The binder covers a patch on a bacterial histidine kinase where the exposed face of one helix lies beside a loop from much later in the chain. Aromatic and aliphatic side chains fill the middle of the patch, and polar and charged ones line its rim.

Target sequence: MALILVIDDSTFQRHMIRTMVESAGHHVLEASNGREGLQLLGSKKPDCVLMDLIMPELNGFSMLKTFQGSHSKIPVVIVTADIQQSTYKQCLELGAVAVLNKPLRPDELHKTIQKALGVKDQAA

Starting binder: SEKSEEFEEFLKEAIQYAEALYSDEYAKDGGESKKFLKELKKLLEKASEDSEDEEEFYEKFEKASKKFPPRYKEFVELFLRVMKRFIKQ

Modelled complex:
């Protein structure tokens, strides 16, 4: 049971991600933009961040740079429709612990969250 | 009573999501995923035509979707839960 911050400006995508994360047994905080995400990160101290890469105003690359400077211990997973290898490499270099492609599959998302939380599931 | 513009946009995004999820499988599965997407779109259209509001849409689509093969059941169940969340927000 962990608190997961989901940052995505699409209502559909946030509902999809929230439903998958809750089905995995976690609680969800939602943010519809990067500024709201930063506010919740500071005030609620989530255990993990799932963040869309492409957002208006404050995009995911800028968010990752901000996270490296102030919140480097909280794992960040990037969720993106961009399939380019250079995007993957850049996200990892900026400190993301994983990069997932949209559309998300529930099993892949669940496994990635578990790895990000540093939890070994020996019973699985 | 009526389906909102936001609900219609939600359905468009859901169809695009399903297309992205299954379009790469077309060559691998002999067209089974293409057939599934075609039937999914038809069922969504029919539920829209046969329903007056979003809750009736959900009920008609949920019932009709039970006909889909087991390999698509996880997506269909996820989509139903997301749709219900959208309707009740």
């Amino acid at each position: 049971m962990a608190l997961i911050l989901v940052i995505d400006d699409s209502t559909f995508q946030r509902h999809m991600i929230r439903t998958m994360v809750e089905s995995a047994g976690h609680h969800v905080l939602e943010a519809s933009n990067g500024r709201e995400g930063l506010q919740l990160l500071g005030s609620k101290k989530p255990d993990c961040v799932l963040m869309d890469l492409i957002m208006p105003e404050l995009n995911g690359f800028s968010m990752l740079k901000t996270f490296q400077g102030s919140h480097s211990k909280i794992p960040v997973v990037i969720v993106t429709a961009d399939i380019q290898q250079s995007t993957y490499k850049q996200c990892l270099e900026l400190g993301a612990v994983a990069v997932l492609n949209k559309p998300l599959r529930p099993d892949e998302l669940h496994k990635t969250i578990q790895k990000a939380l540093g939890v070994k599931d020996q019973a699985a | 009573s009526e389906k909102s513009e936001e609900f219609e946009e939600f359905l468009k995004e859901a169809i695009q999501y399903a297309e992205a999820l299954y379009s790469d499988e077309y060559a691998k599965d002999g067209g089974e995923s293409k057939k599934f997407l075609k039937e999914l779109k038809k069922l969504l259209e029919k539920a829209s035509e046969d329903s007056e509001d979003e809750e009736e849409f959900y009920e008609k689509f949920e019932k009709a979707s039970k006909k889909f093969p087991p390999r698509y059941k996880e997506f269909v169940e996820l989509f139903l839960r997301v749709m219900k969340r959208f309707i009740k927000q």

The binder is an 89-residue helical minibinder. Its helix 1 surrounds target F12 with F10, E13, A14 and Y17, then reaches the loop at target P103 through Y17, A20 and L21. Helix 4 runs along the target helix, with L78, V82, R85 and F86 gathered around target H15, M16 and T19. All the structures are models, and each mutation's effect on binding is computed rather than measured. Mutations are always in the binder, and each design is built on and compared with the best so far, the working design.

Y17→H is predicted to be advantageous. Histidine keeps the tyrosine's packing against target F12, M16 and P103, but hydrogen bonds to target Q13 instead of the L104 backbone. Binder E25 also loses its salt bridge to target R105, so the contacts offer no obvious reason for the gain. H17 enters the working design.

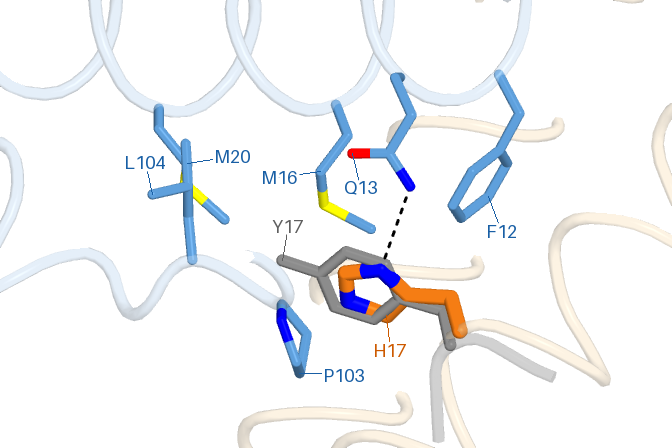
Y17→H, with the old side chain in gray, the new one in orange, and target residues including F12, Q13, M16, P103 and L104 in blue. These views use one predicted model apiece and draw its polar contacts as dashes; only those that persist from model to model count as bonds in the text.

S33→A is predicted to be tolerated, leaving things about level. The position is on helix 2, and neither serine nor alanine has a lasting contact with the target. The working design keeps S33.

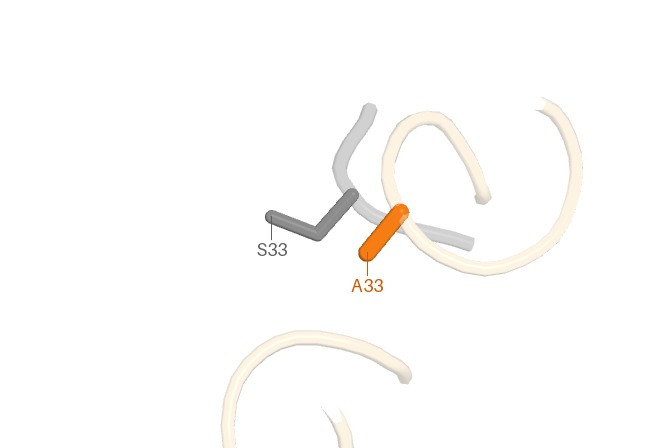
S33→A, with no target residue near enough to draw.

For L78→Q + V82→L, the predicted effect is severely damaging. On helix 4, L78 lies against target M16 and T19, and V82 fits among target F12, H15 and M16. The mutant cannot be placed reliably on the target. A polar amide may suit the methionine poorly, or leucine may crowd the valine's site, but the pair does not tell us which.

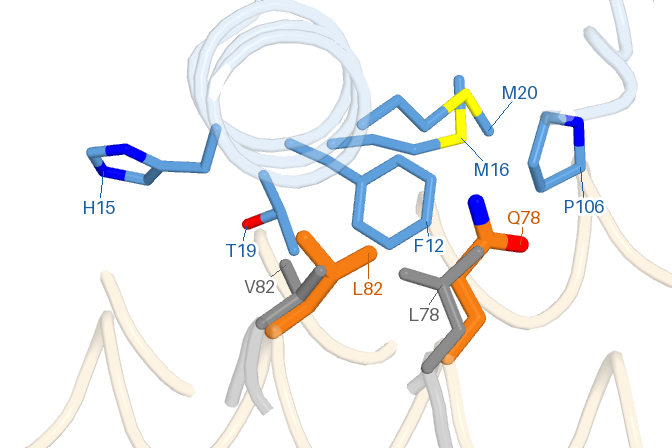
L78→Q + V82→L among target F12, H15, M16, T19, M20 and P106.

A14→I + R81→L is predicted to be damaging. I14 still touches target F12 and L81 still touches target T19, but leucine cannot make the arginine's hydrogen bond to target S23. Binder H17 also loses its bond to target Q13, and V82 its contact with target F12. Either added bulk or the lost polar group could be responsible.

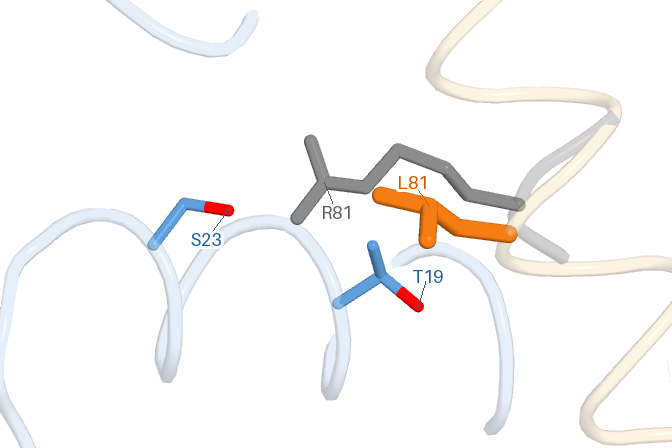
R81→L beside target T19 and S23.

R85→S + F86→Y comes out as advantageous in the prediction. R85 forms a salt bridge with target E22, but also holds its positive charge close to target R18. Serine gives up both and hydrogen bonds to target H15. Y86 keeps the ring contacts with target T11 and H15, and binder F10 gains one with T11. Relief of charge repulsion is a plausible explanation, though neither mutation is tested alone. Both are carried forward.

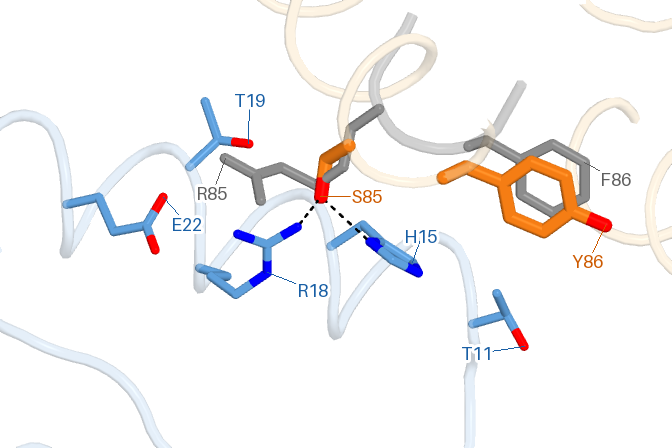
R85→S + F86→Y with target T11, H15, R18, T19 and E22.

The charge reversal E13→K is predicted to be damaging. From helix 1, the glutamate hydrogen bonds to target S10 and the backbone of F12, at the start of the target helix. Lysine keeps only the packing against F12. The first turn of a helix exposes backbone NH groups, which probably suit a carboxylate better than an amine.

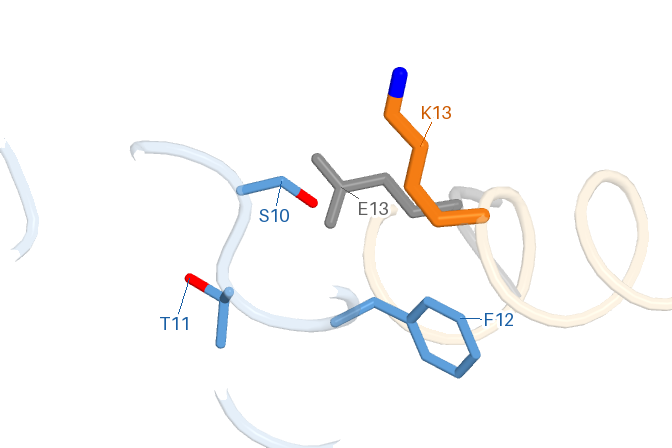
E13→K near target S10, T11 and F12.

With F10→R, the prediction is strongly damaging. The phenyl ring rests on target T11 and F12, and with arginine in its place no dependable bound arrangement emerges. A flexible, charged chain is presumably a poor substitute for a flat, nonpolar surface here.

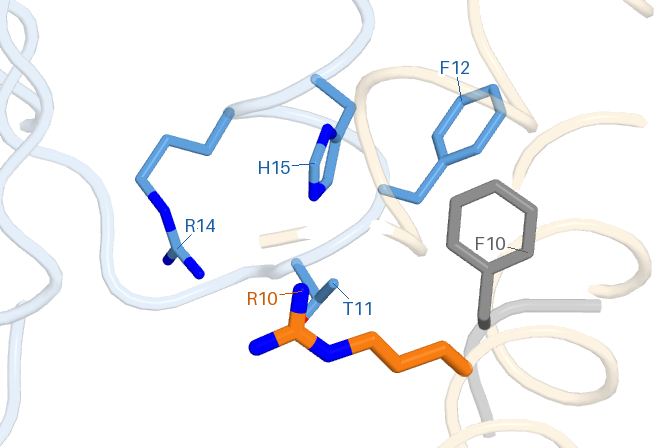
F10→R overlaid on the earlier design's pose, with target T11, F12, R14 and H15.

A20→F is expected to be damaging. Alanine sits against target P103, and phenylalanine keeps that contact while reaching target K102 as well. Touching more of the loop does not help, perhaps because a small side chain lets helix 1 settle against it more comfortably.

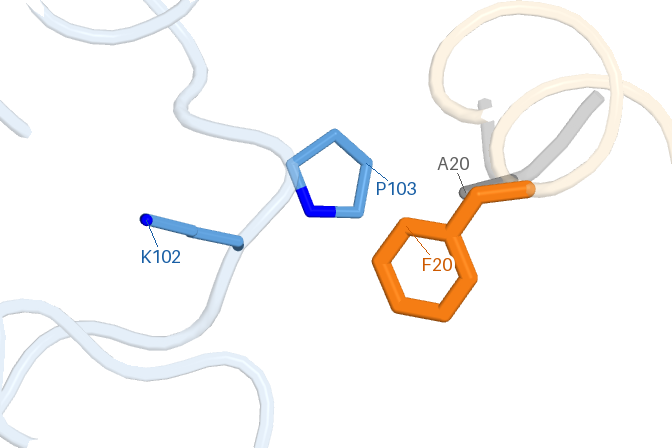
A20→F beside target K102 and P103.

F10→Y is predicted to be severely damaging, although it adds only a hydroxyl. The ring still meets target T11 and F12 and now hydrogen bonds to target H15, while binder S85 loses both its bond and its packing with that histidine. Tyrosine may be competing with helix 4 for H15, though this exchange hardly explains so large a loss.

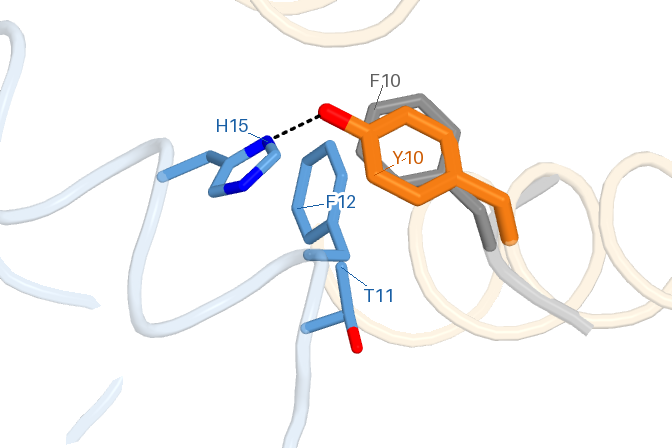
F10→Y with target T11, F12 and H15.

V82→R is computed to be highly damaging. Valine occupies the middle of the interface, among target F12, H15 and M16, and the arginine design has no convincing placement. The site probably has neither room for a long side chain nor a partner for its charge.

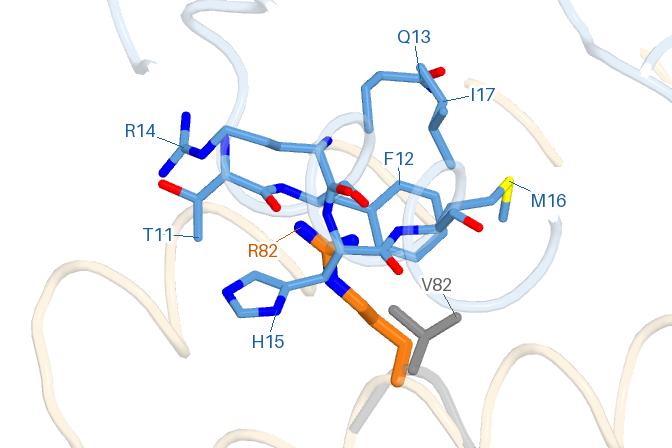
V82→R overlaid on the earlier design's pose, with target residues T11 through I17.

H17→Y + Y58→V is predicted to be damaging. Tyrosine at 17 recovers the hydrogen bond to the target L104 backbone, while binder E13 loses its bond to the target F12 backbone and S85 its packing on target H15. Position 58, on helix 3, has no persistent target contact with either side chain, so any effect from it is likely indirect.

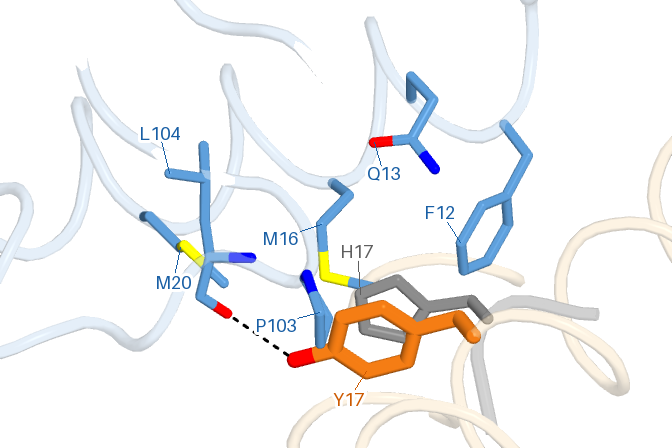
H17→Y among target F12, Q13, M16, M20, P103 and L104.

H17→Y alone is predicted to be advantageous, and the working design takes it up. The ring stays against target F12, M16 and P103, the bond to the target L104 backbone returns, and binder L21 regains its packing on target R105. This implicates Y58→V in the previous loss, possibly through the binder's own fold. It also reverses the earlier preference for histidine. Positions 85 and 86 have changed in between, so the better ring at 17 may depend on the rest of the interface.

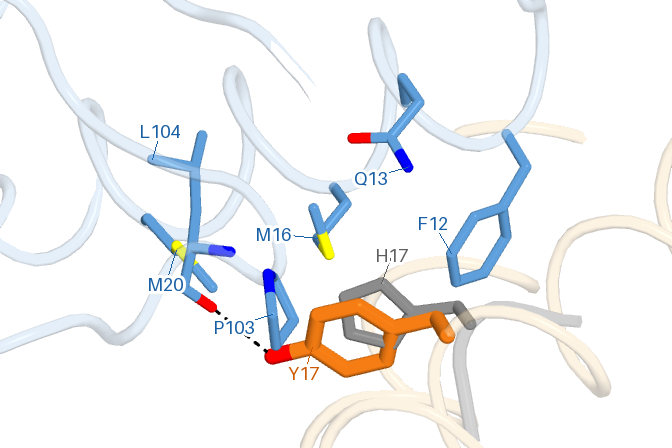
H17→Y with target residues including F12, M16, P103 and L104.

The prediction for A20→I is strongly damaging. Isoleucine still touches target P103, but neighbouring binder L21 loses contact with target R105. As with phenylalanine, extra bulk seems unwelcome, and a branch so near the backbone may be particularly hard to fit against the loop.

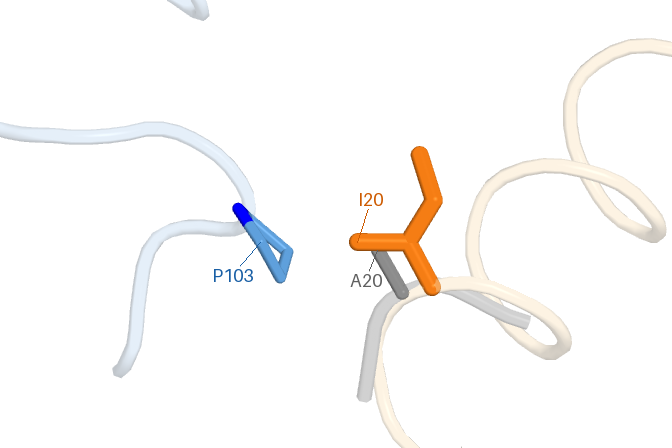
A20→I next to target P103.

Y17→H + Q89→L is predicted to be very damaging. Histidine gives up the bond to the target L104 backbone, and leucine at the binder's C terminus loses the glutamine's hydrogen bond and packing with target H15. Binder L21 and S85 also stop packing against target R105 and H15, respectively. Y17→H alone would simply restore the previous working design, so the size of the drop suggests that Q89 contributes too.

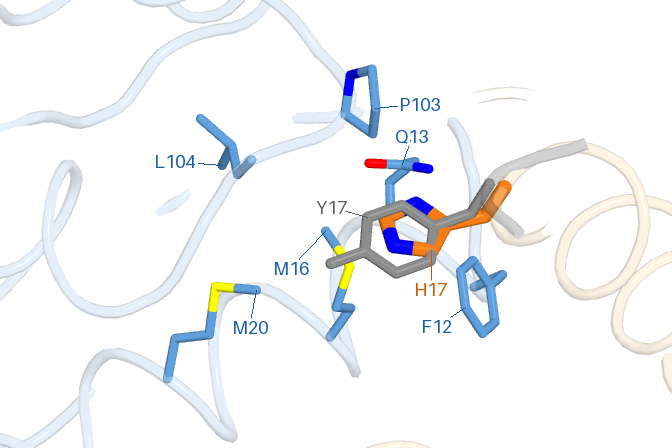
Y17→H near target F12, Q13, M16, P103 and L104.

Together, E13→V + A20→L are expected to be severely damaging, and the model finds no reliable complex. Valine cannot make the glutamate's hydrogen bond to target S10, and leucine enlarges the side chain facing target P103. Both positions have already proved sensitive, but their shares of this loss cannot be separated.

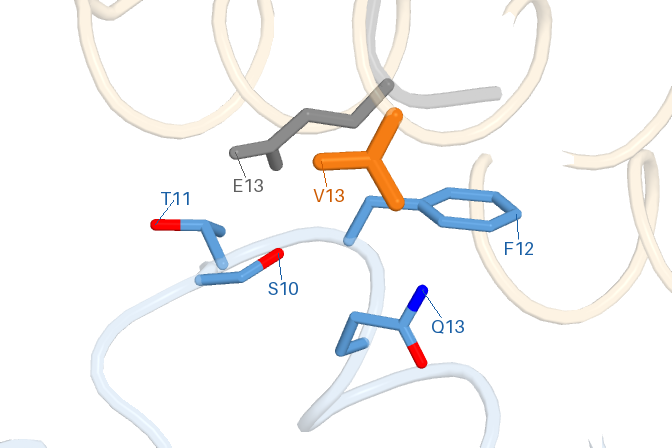
E13→V overlaid on the earlier design's pose, with target S10, T11, F12 and Q13.

F10→L + V82→P is predicted to be highly damaging, again leaving the binder's position uncertain. Both original residues touch target F12. Leucine removes an aromatic face, while proline removes a backbone NH and may distort helix 4 where it crosses target H15 and M16. Either could be enough.

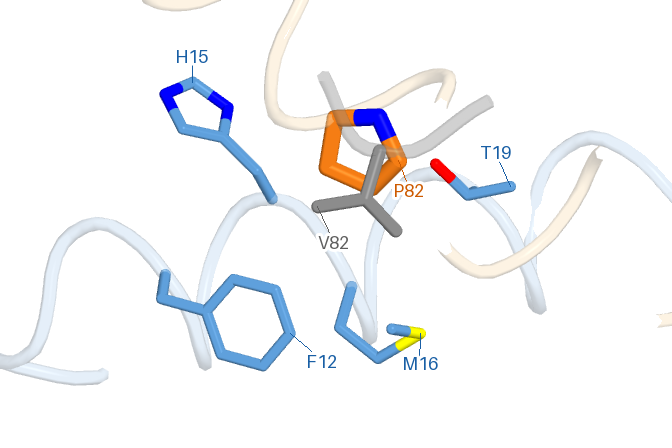
V82→P with target F12, H15, M16 and T19.

A14→S + A20→F comes out as strongly damaging in the calculation. The two alanines touch target F12 and P103, respectively, and the mutant has no well-defined docking. A20→F alone is less harmful in the earlier H17 design, so a hydroxyl beside the target's phenyl ring may add to the cost, though the different background leaves this uncertain.

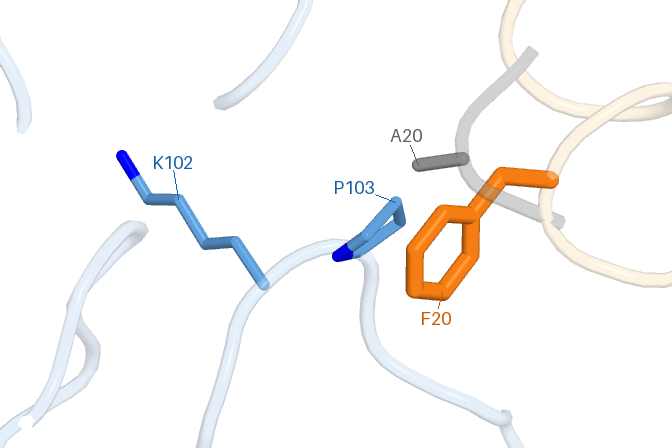
A20→F facing target K102 and P103.

K88→N is predicted to be tolerated, with essentially no change. Near the end of helix 4, neither side chain engages the target consistently. Binder V82 picks up a contact with target T19 to no evident benefit, and K88 stays.

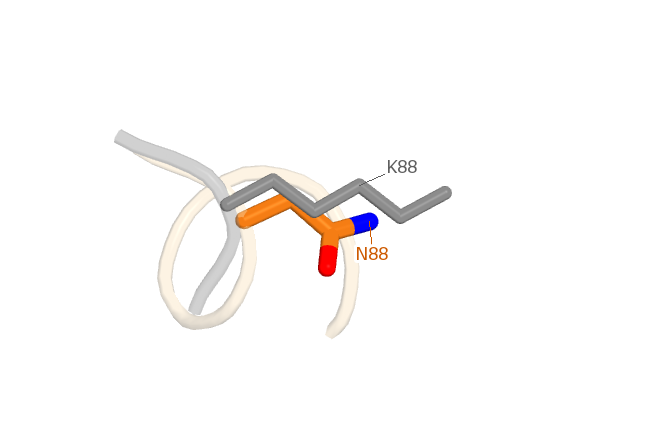
K88→N, with no target residue within drawing distance.

The best design overall is the starting binder with R85→S + F86→Y, position 17 having returned to tyrosine. It is predicted to bind far better than the start, and its interface is modelled with confidence.

Final binder: SEKSEEFEEFLKEAIQYAEALYSDEYAKDGGESKKFLKELKKLLEKASEDSEDEEEFYEKFEKASKKFPPRYKEFVELFLRVMKSYIKQ

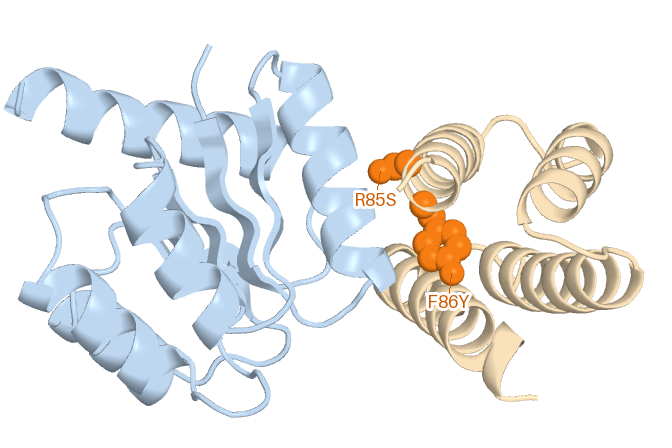
The final complex, with the target in pale blue, the binder in pale orange, and the side chains changed by R85→S + F86→Y as orange spheres.

The predictions favor a binder that encloses target F12 and M16 in closely fitted, mostly nonpolar side chains. That means phenylalanine at 10, alanine at 14, leucine at 78 and a compact valine at 82, although 14 and 78 are tested only in pairs. Position 17 links this centre to the target loop with a ring, preferably tyrosine once S85 and Y86 are present, and position 20 does best as alanine against target P103.

At the rim, they favor glutamate at 13 for the start of the target helix, and the uncharged set of S85, Y86 and Q89 around target H15. They disfavor positive charge at 10, 13 or 82, an added hydroxyl at 10, and bulk at 20. Away from the interface, the modest changes at 33 and 88 are tolerated, but Y58 is worth keeping even though it makes no lasting contact with the target.